Substitutions in a minibinder against a PH domain protein

The target, a pleckstrin homology (PH) domain-containing protein: MNILRKKDEILAALGNMRAMKKLHVDTYTEDKIKNISGVKIAESKDGQFWIEFQELNGILFMNSTILSKIDLKTFKGAKIILLTEEYEIEIDSDEKTIESDFSNVSNTWITKVSFIIEQKEREIIENREFEELAYIYKKRKLSLIAKKQ

The starting design, a 92-residue minibinder: SLFQELLARMTEDQQDELSGAFYDAMKERGFSKKDLYLFVEVFQKFAKAEINKEEALQFIRENFSEENQEQIGEVFEEKKKAFGWGTDEVFN

A model of the two together, with the target as the first chain:
Amino acid sequence: MNILRKKDEILAALGNMRAMKKLHVDTYTEDKIKNISGVKIAESKDGQFWIEFQELNGILFMNSTILSKIDLKTFKGAKIILLTEEYEIEIDSDEKTIESDFSNVSNTWITKVSFIIEQKEREIIENREFEELAYIYKKRKLSLIAKKQ
Amino acid sequence: SLFQELLARMTEDQQDELSGAFYDAMKERGFSKKDLYLFVEVFQKFAKAEINKEEALQFIRENFSEENQEQIGEVFEEKKKAFGWGTDEVFN
Repeated sequence: MNILRKKDEILAALGNMRAMKKLHVDTYTEDKIKNISGVKIAESKDGQFWIEFQELNGILFMNSTILSKIDLKTFKGAKIILLTEEYEIEIDSDEKTIESDFSNVSNTWITKVSFIIEQKEREIIENREFEELAYIYKKRKLSLIAKKQ
Repeated sequence: SLFQELLARMTEDQQDELSGAFYDAMKERGFSKKDLYLFVEVFQKFAKAEINKEEALQFIRENFSEENQEQIGEVFEEKKKAFGWGTDEVFN
């Protein structure tokens, strides 16, 4: 009995923290949402996926910015799956811990995630040679449709 | 520990949210990204009962400065207060 009550107290406190976060006006986060650099490569009613490529010390990064209606925070990493007509390309995030910030002005979450990719994968992404991008985190999926050029 | 028994009754999503609350509090106190990642790793192993309390405490002693260890303790007291626990057997 006491342990179940203690669990309920933790869950109530976590819910209160979530509610307090959604009441906070964060103009800094809203400004980031309004000023995304790079190119939008996929979107749906559930979100947008923006990218910018960066090469550092011979390593090619895809620095992604994701807009979503839900919190994408995870401590277990994420992956994307690029679905083509013939095959799937799976790319794991560079980070394990992925932070997500909320703006109650636009009611939108913004998440930055980086991926280490190969030149062939860059070409597929740049040329929109995929039909769907699935963002996978915590056994959940955000599905987005490729934005044709 | 009683805290581990509590965590074992939580879903993975609930444990992740709790980990996130500790992560955010430590981030506000200026912990480096490296130290935040180490803490989340040990906390999640503890929550899954892959390590016990003494193993978790030993990991903290070995991998964090004395200053950071004191700050971790303060975060635990802060969260204990937020949960509404007075004298708290659960964290011990």

The site has two parts. A target helix presents hydrophobic Ile3, Ile10, Leu11 and Leu14 among positively charged Lys6, Lys7 and Arg18, while target loops present Phe75 along with Lys73, Lys76, Thr97 and Glu99. All structures and binding effects described here are computed, not measured.

Trial 1: What do E17F and A82S do? Binder Glu17, in helix 2, lies against target Leu14 and forms a salt bridge with Arg18; binder Ala82, in helix 5, grazes target Ala13 and Met17.

Prediction: The modelled interaction gets weaker, and the variant cannot be placed reliably. Losing the charge pair is a plausible cause, though neither substitution is tested alone.

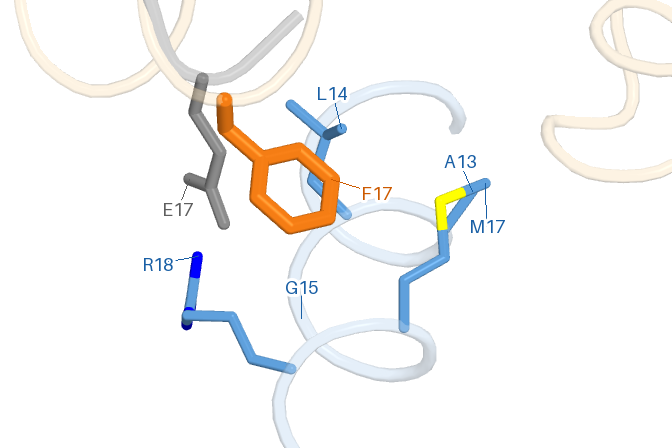
E17F overlaid on the earlier pose near target Leu14 and Arg18, with the old side chain gray, the new one orange and target residues blue. The close-ups each come from a single predicted structure, whose polar contacts are dashed; only those that persist from model to model count as bonds in the text.

Trial 2: How do S19T and F83V fare? Binder Ser19, in helix 2, touches target Phe75; binder Phe83, in helix 5, rests on target Ile10 and Ala13.

Prediction: The pair is predicted to be harmless, but is not kept. Thr19 still meets target Phe75, and Val83 reaches target Glu9 and Ile10, so enough packing probably survives.

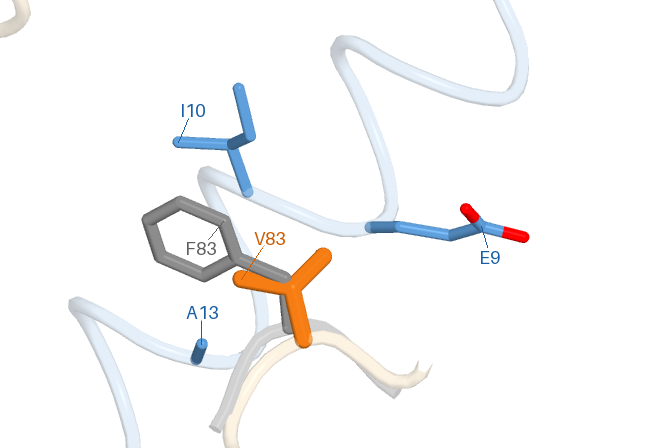
F83V beside target Glu9, Ile10 and Ala13.

Trial 3: What about L6I with A82E? Binder Leu6, in helix 1, nestles among target Ile3, Lys6, Lys7 and Ile10; Ala82 skims target Ala13 and Met17.

Prediction: The modelled interface deteriorates, leaving no dependable pose. Isoleucine branches nearer the backbone and may fit poorly, or glutamate may be unwelcome beside nonpolar residues.

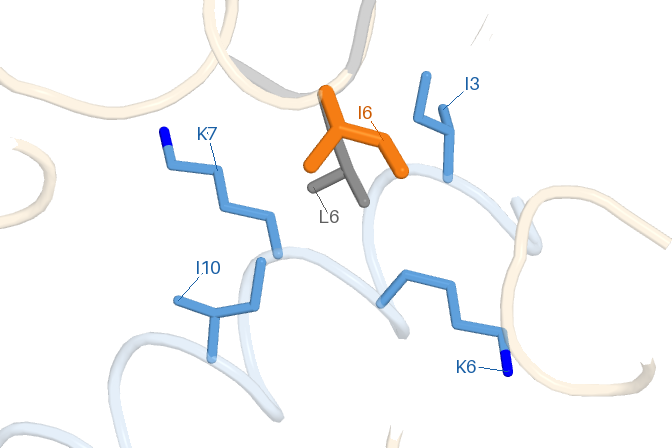
L6I overlaid on the earlier pose among target Ile3, Lys6, Lys7 and Ile10.

Trial 4: What follows from L2F and M10Y? Binder Leu2, in helix 1, contacts target Ile3; Met10, in the following loop, contacts target Lys7.

Prediction: Together they are predicted to be harmful, and the binder's placement becomes uncertain. Rigid rings may follow the target helix less readily than aliphatic chains.

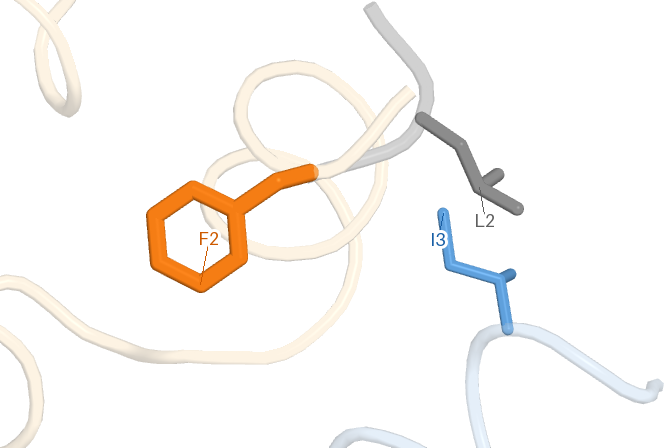
L2F overlaid on the earlier pose beside target Ile3.

Trial 5: What happens with A21I and Y23K in helix 2? Binder Ala21 brushes target Leu14 and Met17; Tyr23 lies against target Phe75, Thr97 and Glu99, hydrogen-bonding to the glutamate.

Prediction: The modelled interaction gets weaker, with no trustworthy pose. Lysine could pair with target Glu99 but probably cannot replace the ring's packing; Ile21 might also crowd the site.

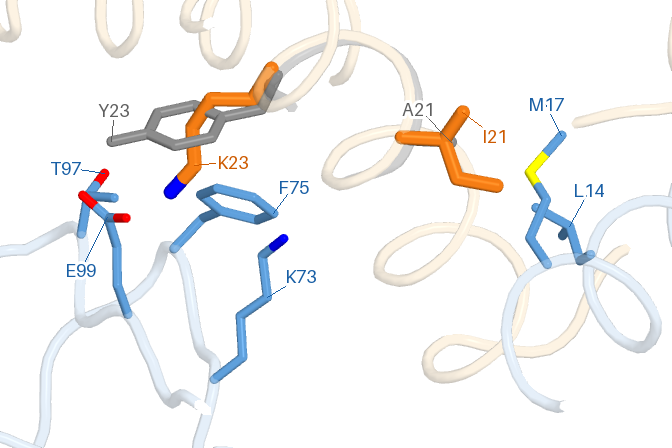
Y23K and A21I overlaid on the earlier pose near target Leu14, Met17, Phe75 and Glu99.

Trial 6: What do R9W and G20W bring? Binder Arg9, in helix 1, touches target Ile3 and has a backbone hydrogen bond with Lys7; Gly20, in helix 2, hardly reaches target Lys73 and Phe75.

Prediction: The modelled interface improves, making this the best design so far. Trp9 keeps those contacts and adds target Leu4, while Trp20 spreads across target Lys73, Thr74, Phe75 and Glu99. The broad rings probably bury more surface, although their shares cannot be separated.

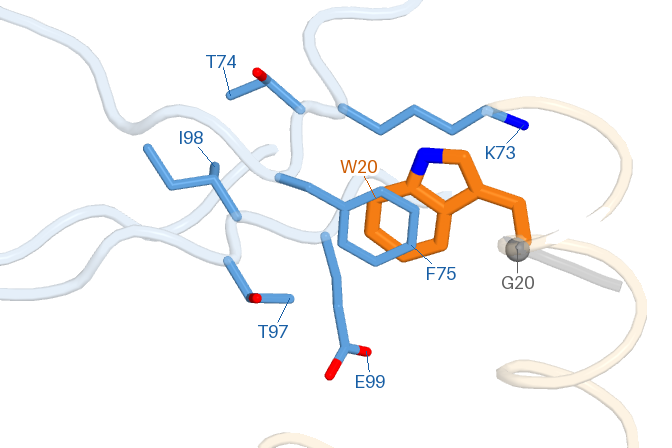
G20W with target Lys73, Thr74, Phe75 and Glu99.

Trial 7: With both tryptophans carried forward, how do Q14H and L18F fare? In binder helix 2, Gln14 meets target Leu11 and Leu18 meets target Leu14.

Prediction: The modelled interaction gets much weaker, and no reliable arrangement emerges. There may be too little room for rings between these helices.

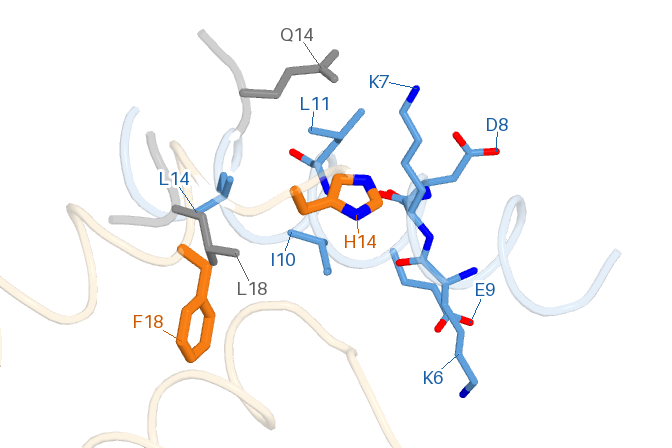
Q14H and L18F overlaid on the earlier pose near target Ile10, Leu11 and Leu14.

Trial 8: What if K79F accompanies F83V in helix 5? Binder Lys79 grazes target Met17; Phe83 covers target Ile10 and Ala13.

Prediction: The modelled interface deteriorates. Both new residues touch target Ile10, but position 83 loses Ala13. Since F83V is tolerated in trial 2, Phe79 or the changed background may be responsible.

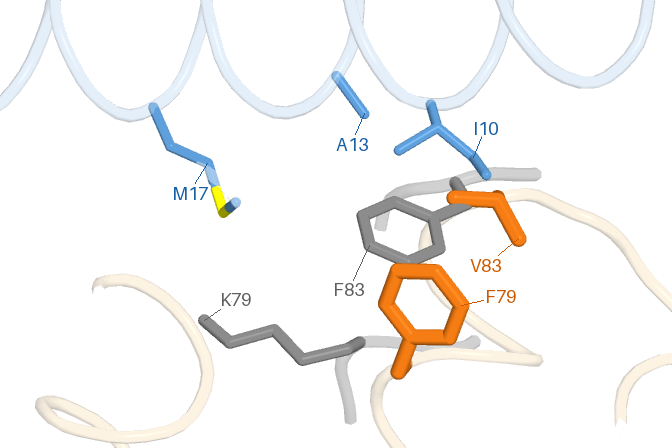
F83V and K79F with target Ile10, Ala13 and Met17.

Trial 9: What comes of Q14Y and F83M? Binder Gln14 sits against target Leu11, and binder Phe83 against target Ile10 and Ala13.

Prediction: This pair is predicted to be very harmful, leaving the pose unresolved. Both rings tried at position 14 accompany large losses, suggesting tight space, though neither comes alone.

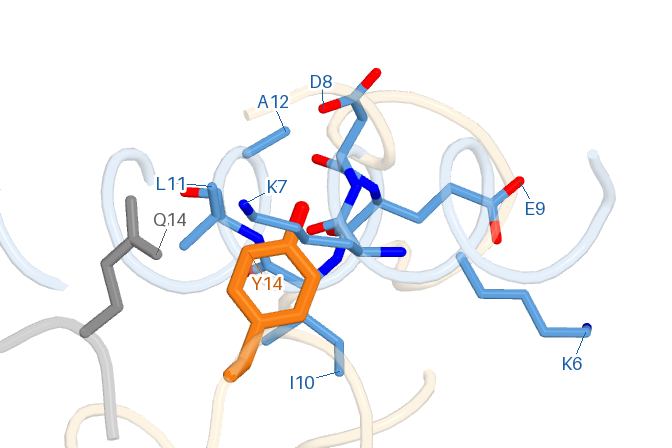
Q14Y overlaid on the earlier pose near target Lys7, Ile10 and Leu11.

Trial 10: What is the effect of S19L with W20R? Binder Ser19 touches target Phe75; Trp20 spans target Lys73, Thr74, Phe75 and Glu99.

Prediction: The modelled interface deteriorates sharply, without a credible pose. Arginine gives up the aromatic surface and brings positive charge near target Lys73, either of which could explain the loss.

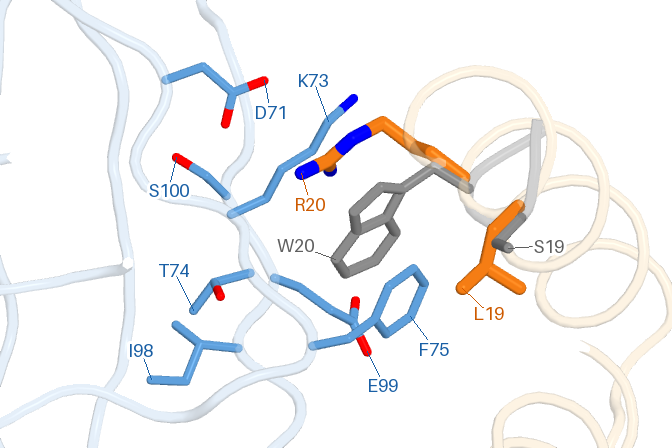
W20R and S19L overlaid on the earlier pose near target Lys73, Phe75 and Glu99.

Trial 11: And S19L with T87M? Binder Ser19 contacts target Phe75, while Thr87, in a binder loop, has no lasting target contact.

Prediction: The modelled interaction gets much stronger, and both substitutions are kept. Leu19 lies against target Phe75, as binder Asp16 now does, while Met87 finds no steady partner. Leucine's hydrophobic fit to the ring is the likelier explanation, which also points to W20R as the problem in trial 10.

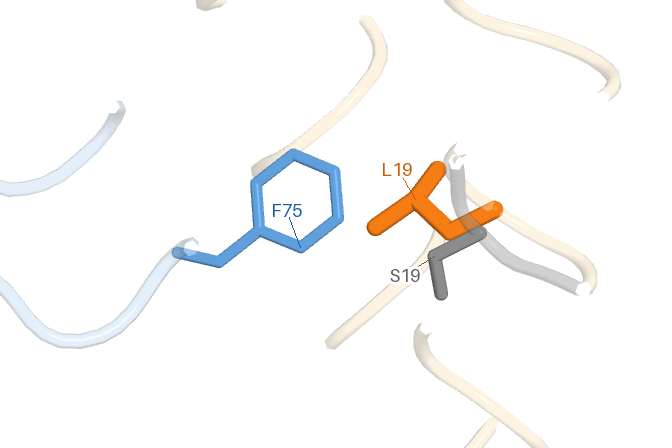
S19L beside target Phe75.

Trial 12: How does the design respond to W9L and K33Y? Binder Trp9 touches target Ile3 and Leu4, with a backbone hydrogen bond to Lys7; Lys33, in binder helix 3, forms a salt bridge with target Glu99.

Prediction: The substitutions are predicted to be very harmful, and the binding geometry is uncertain. A smaller hydrophobic surface, a lost charge pair or both could be responsible.

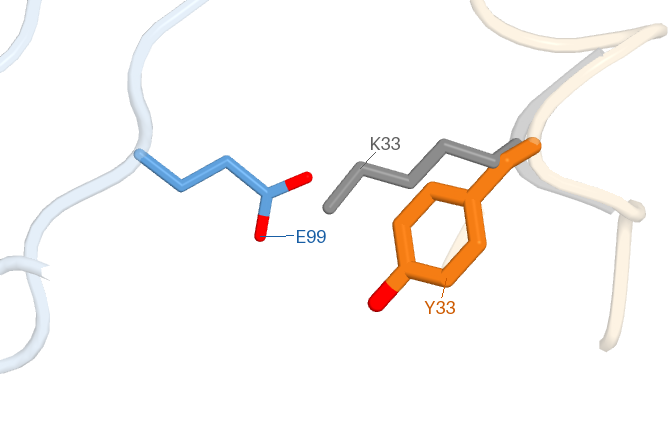
K33Y overlaid on the earlier pose beside target Glu99.

Trial 13: What do D16E and L18K do in helix 2? Binder Asp16 touches target Phe75 and pairs with Lys76; binder Leu18 rests on target Leu14.

Prediction: The modelled interaction gets far weaker, with no convincing placement. Burying lysine's charge against a leucine is the likelier cost, though the longer glutamate may contribute.

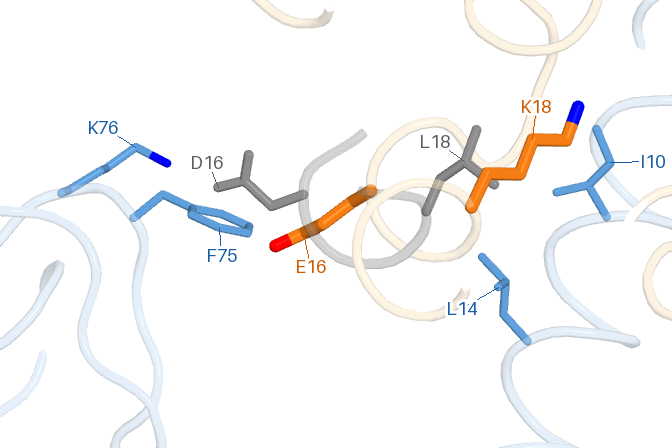
D16E and L18K overlaid on the earlier pose near target Leu14, Phe75 and Lys76.

Trial 14: What about Y37D and W85P? Binder Tyr37, in helix 3, contacts target Glu95 and Thr97, hydrogen-bonding to the former; Trp85, in a binder loop, lies on target Lys6 and Ile10.

Prediction: The modelled interface improves, giving a new best design so far. Asp37 only grazes target Thr97, and Pro85 makes a backbone hydrogen bond with target Lys6. Binder Met87 now reaches that lysine too, binder Lys33 switches from target Glu99 to Glu95, and Trp9 leaves target Ile3. Proline may reshape the loop favorably, but the contacts do not clearly explain the gain.

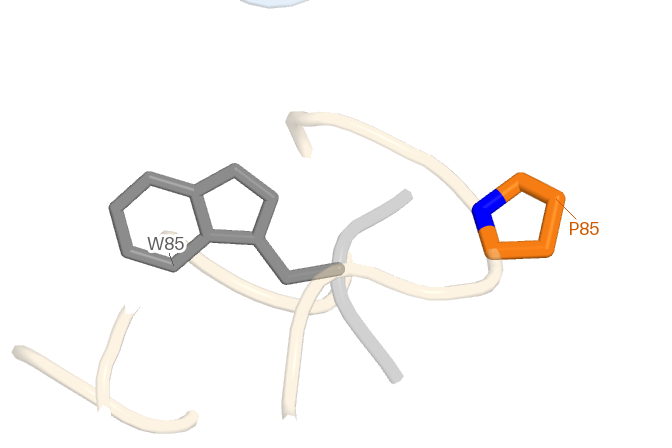
W85P, with the old binder overlaid on the new pose and no target residue close enough to draw.

Trial 15: What follows from K79G and M87D? Binder Lys79 brushes target Met17; binder Met87 lies against target Lys6 and Ile10.

Prediction: The modelled interaction gets weaker. Gly79 has no persistent contact, and Asp87 scarcely reaches target Met1 and Lys6. Aspartate probably sacrifices hydrophobic packing, while glycine may loosen helix 5.

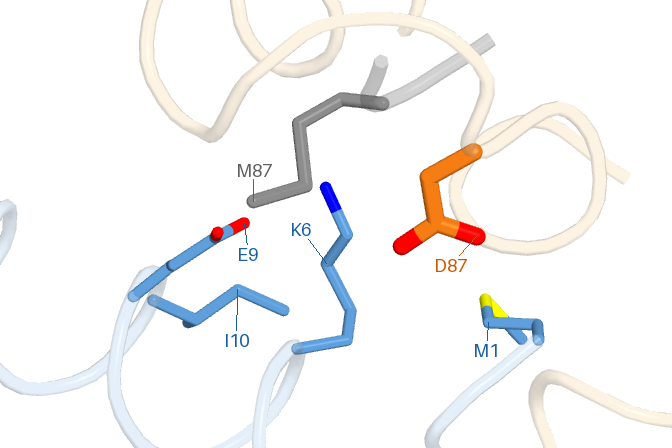
M87D with target Met1, Lys6 and Ile10.

Trial 16: How do S32D and E70K fare? Neither binder Ser32, in a loop, nor Glu70, in helix 5, consistently touches the target.

Prediction: The modelled interface is essentially unchanged, and the pair is not kept. The new residues also lack steady contacts, which probably explains why their charges matter little.

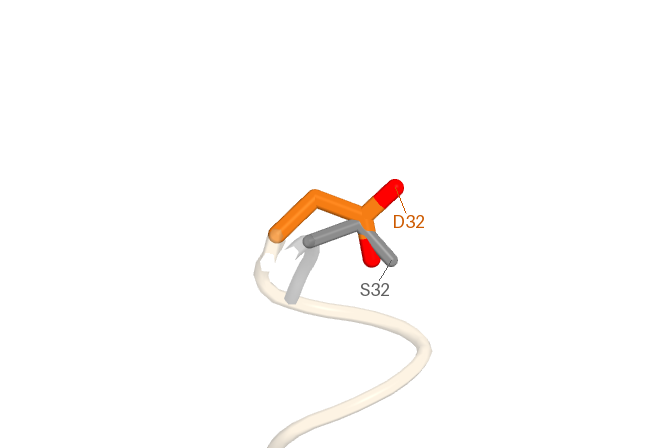
S32D, with no target residue close enough to draw.

The best design overall comes from trial 14, carries R9W, S19L, G20W, Y37D, W85P and T87M, and has a far stronger modelled interaction than the start: SLFQELLAWMTEDQQDELLWAFYDAMKERGFSKKDLDLFVEVFQKFAKAEINKEEALQFIRENFSEENQEQIGEVFEEKKKAFGPGMDEVFN

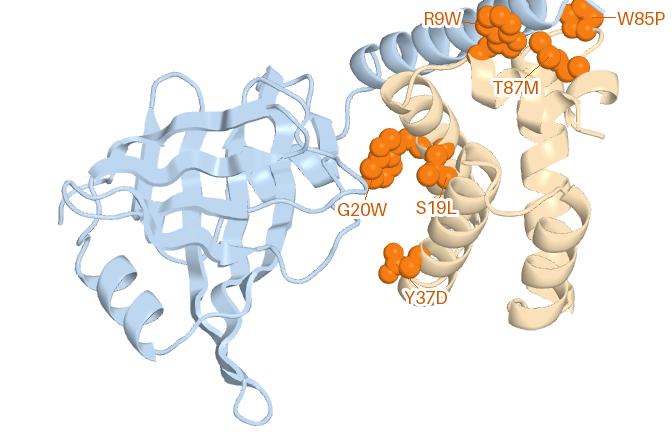
The whole final complex, with the target pale blue, the binder pale orange and side chains that differ from the start as orange spheres.

What does this target want from a binder? Along the target helix, the predictions favor hydrophobic cover from binder Leu6, Trp9, Leu18, Phe83 and Met87, with Gln14 against target Leu11 and Pro85 beside target Lys6. Around target Phe75, they favor a leucine at binder position 19 and broad aromatic rings at 20 and 23. Complementary charges border these patches: binder Glu12 and Asp16 pair with target Lys76, Glu17 with target Arg18, Asp24 with target Lys21, Lys27 with target Glu99, and Lys33 with target Glu95.

The predictions disfavor variants with rings at binder positions 14, 17 or 18, charges replacing the packing residues at 18, 20, 23 or 87, or the salt bridges at 17 or 33 removed. Because the substitutions come in pairs, each single-position preference remains an inference.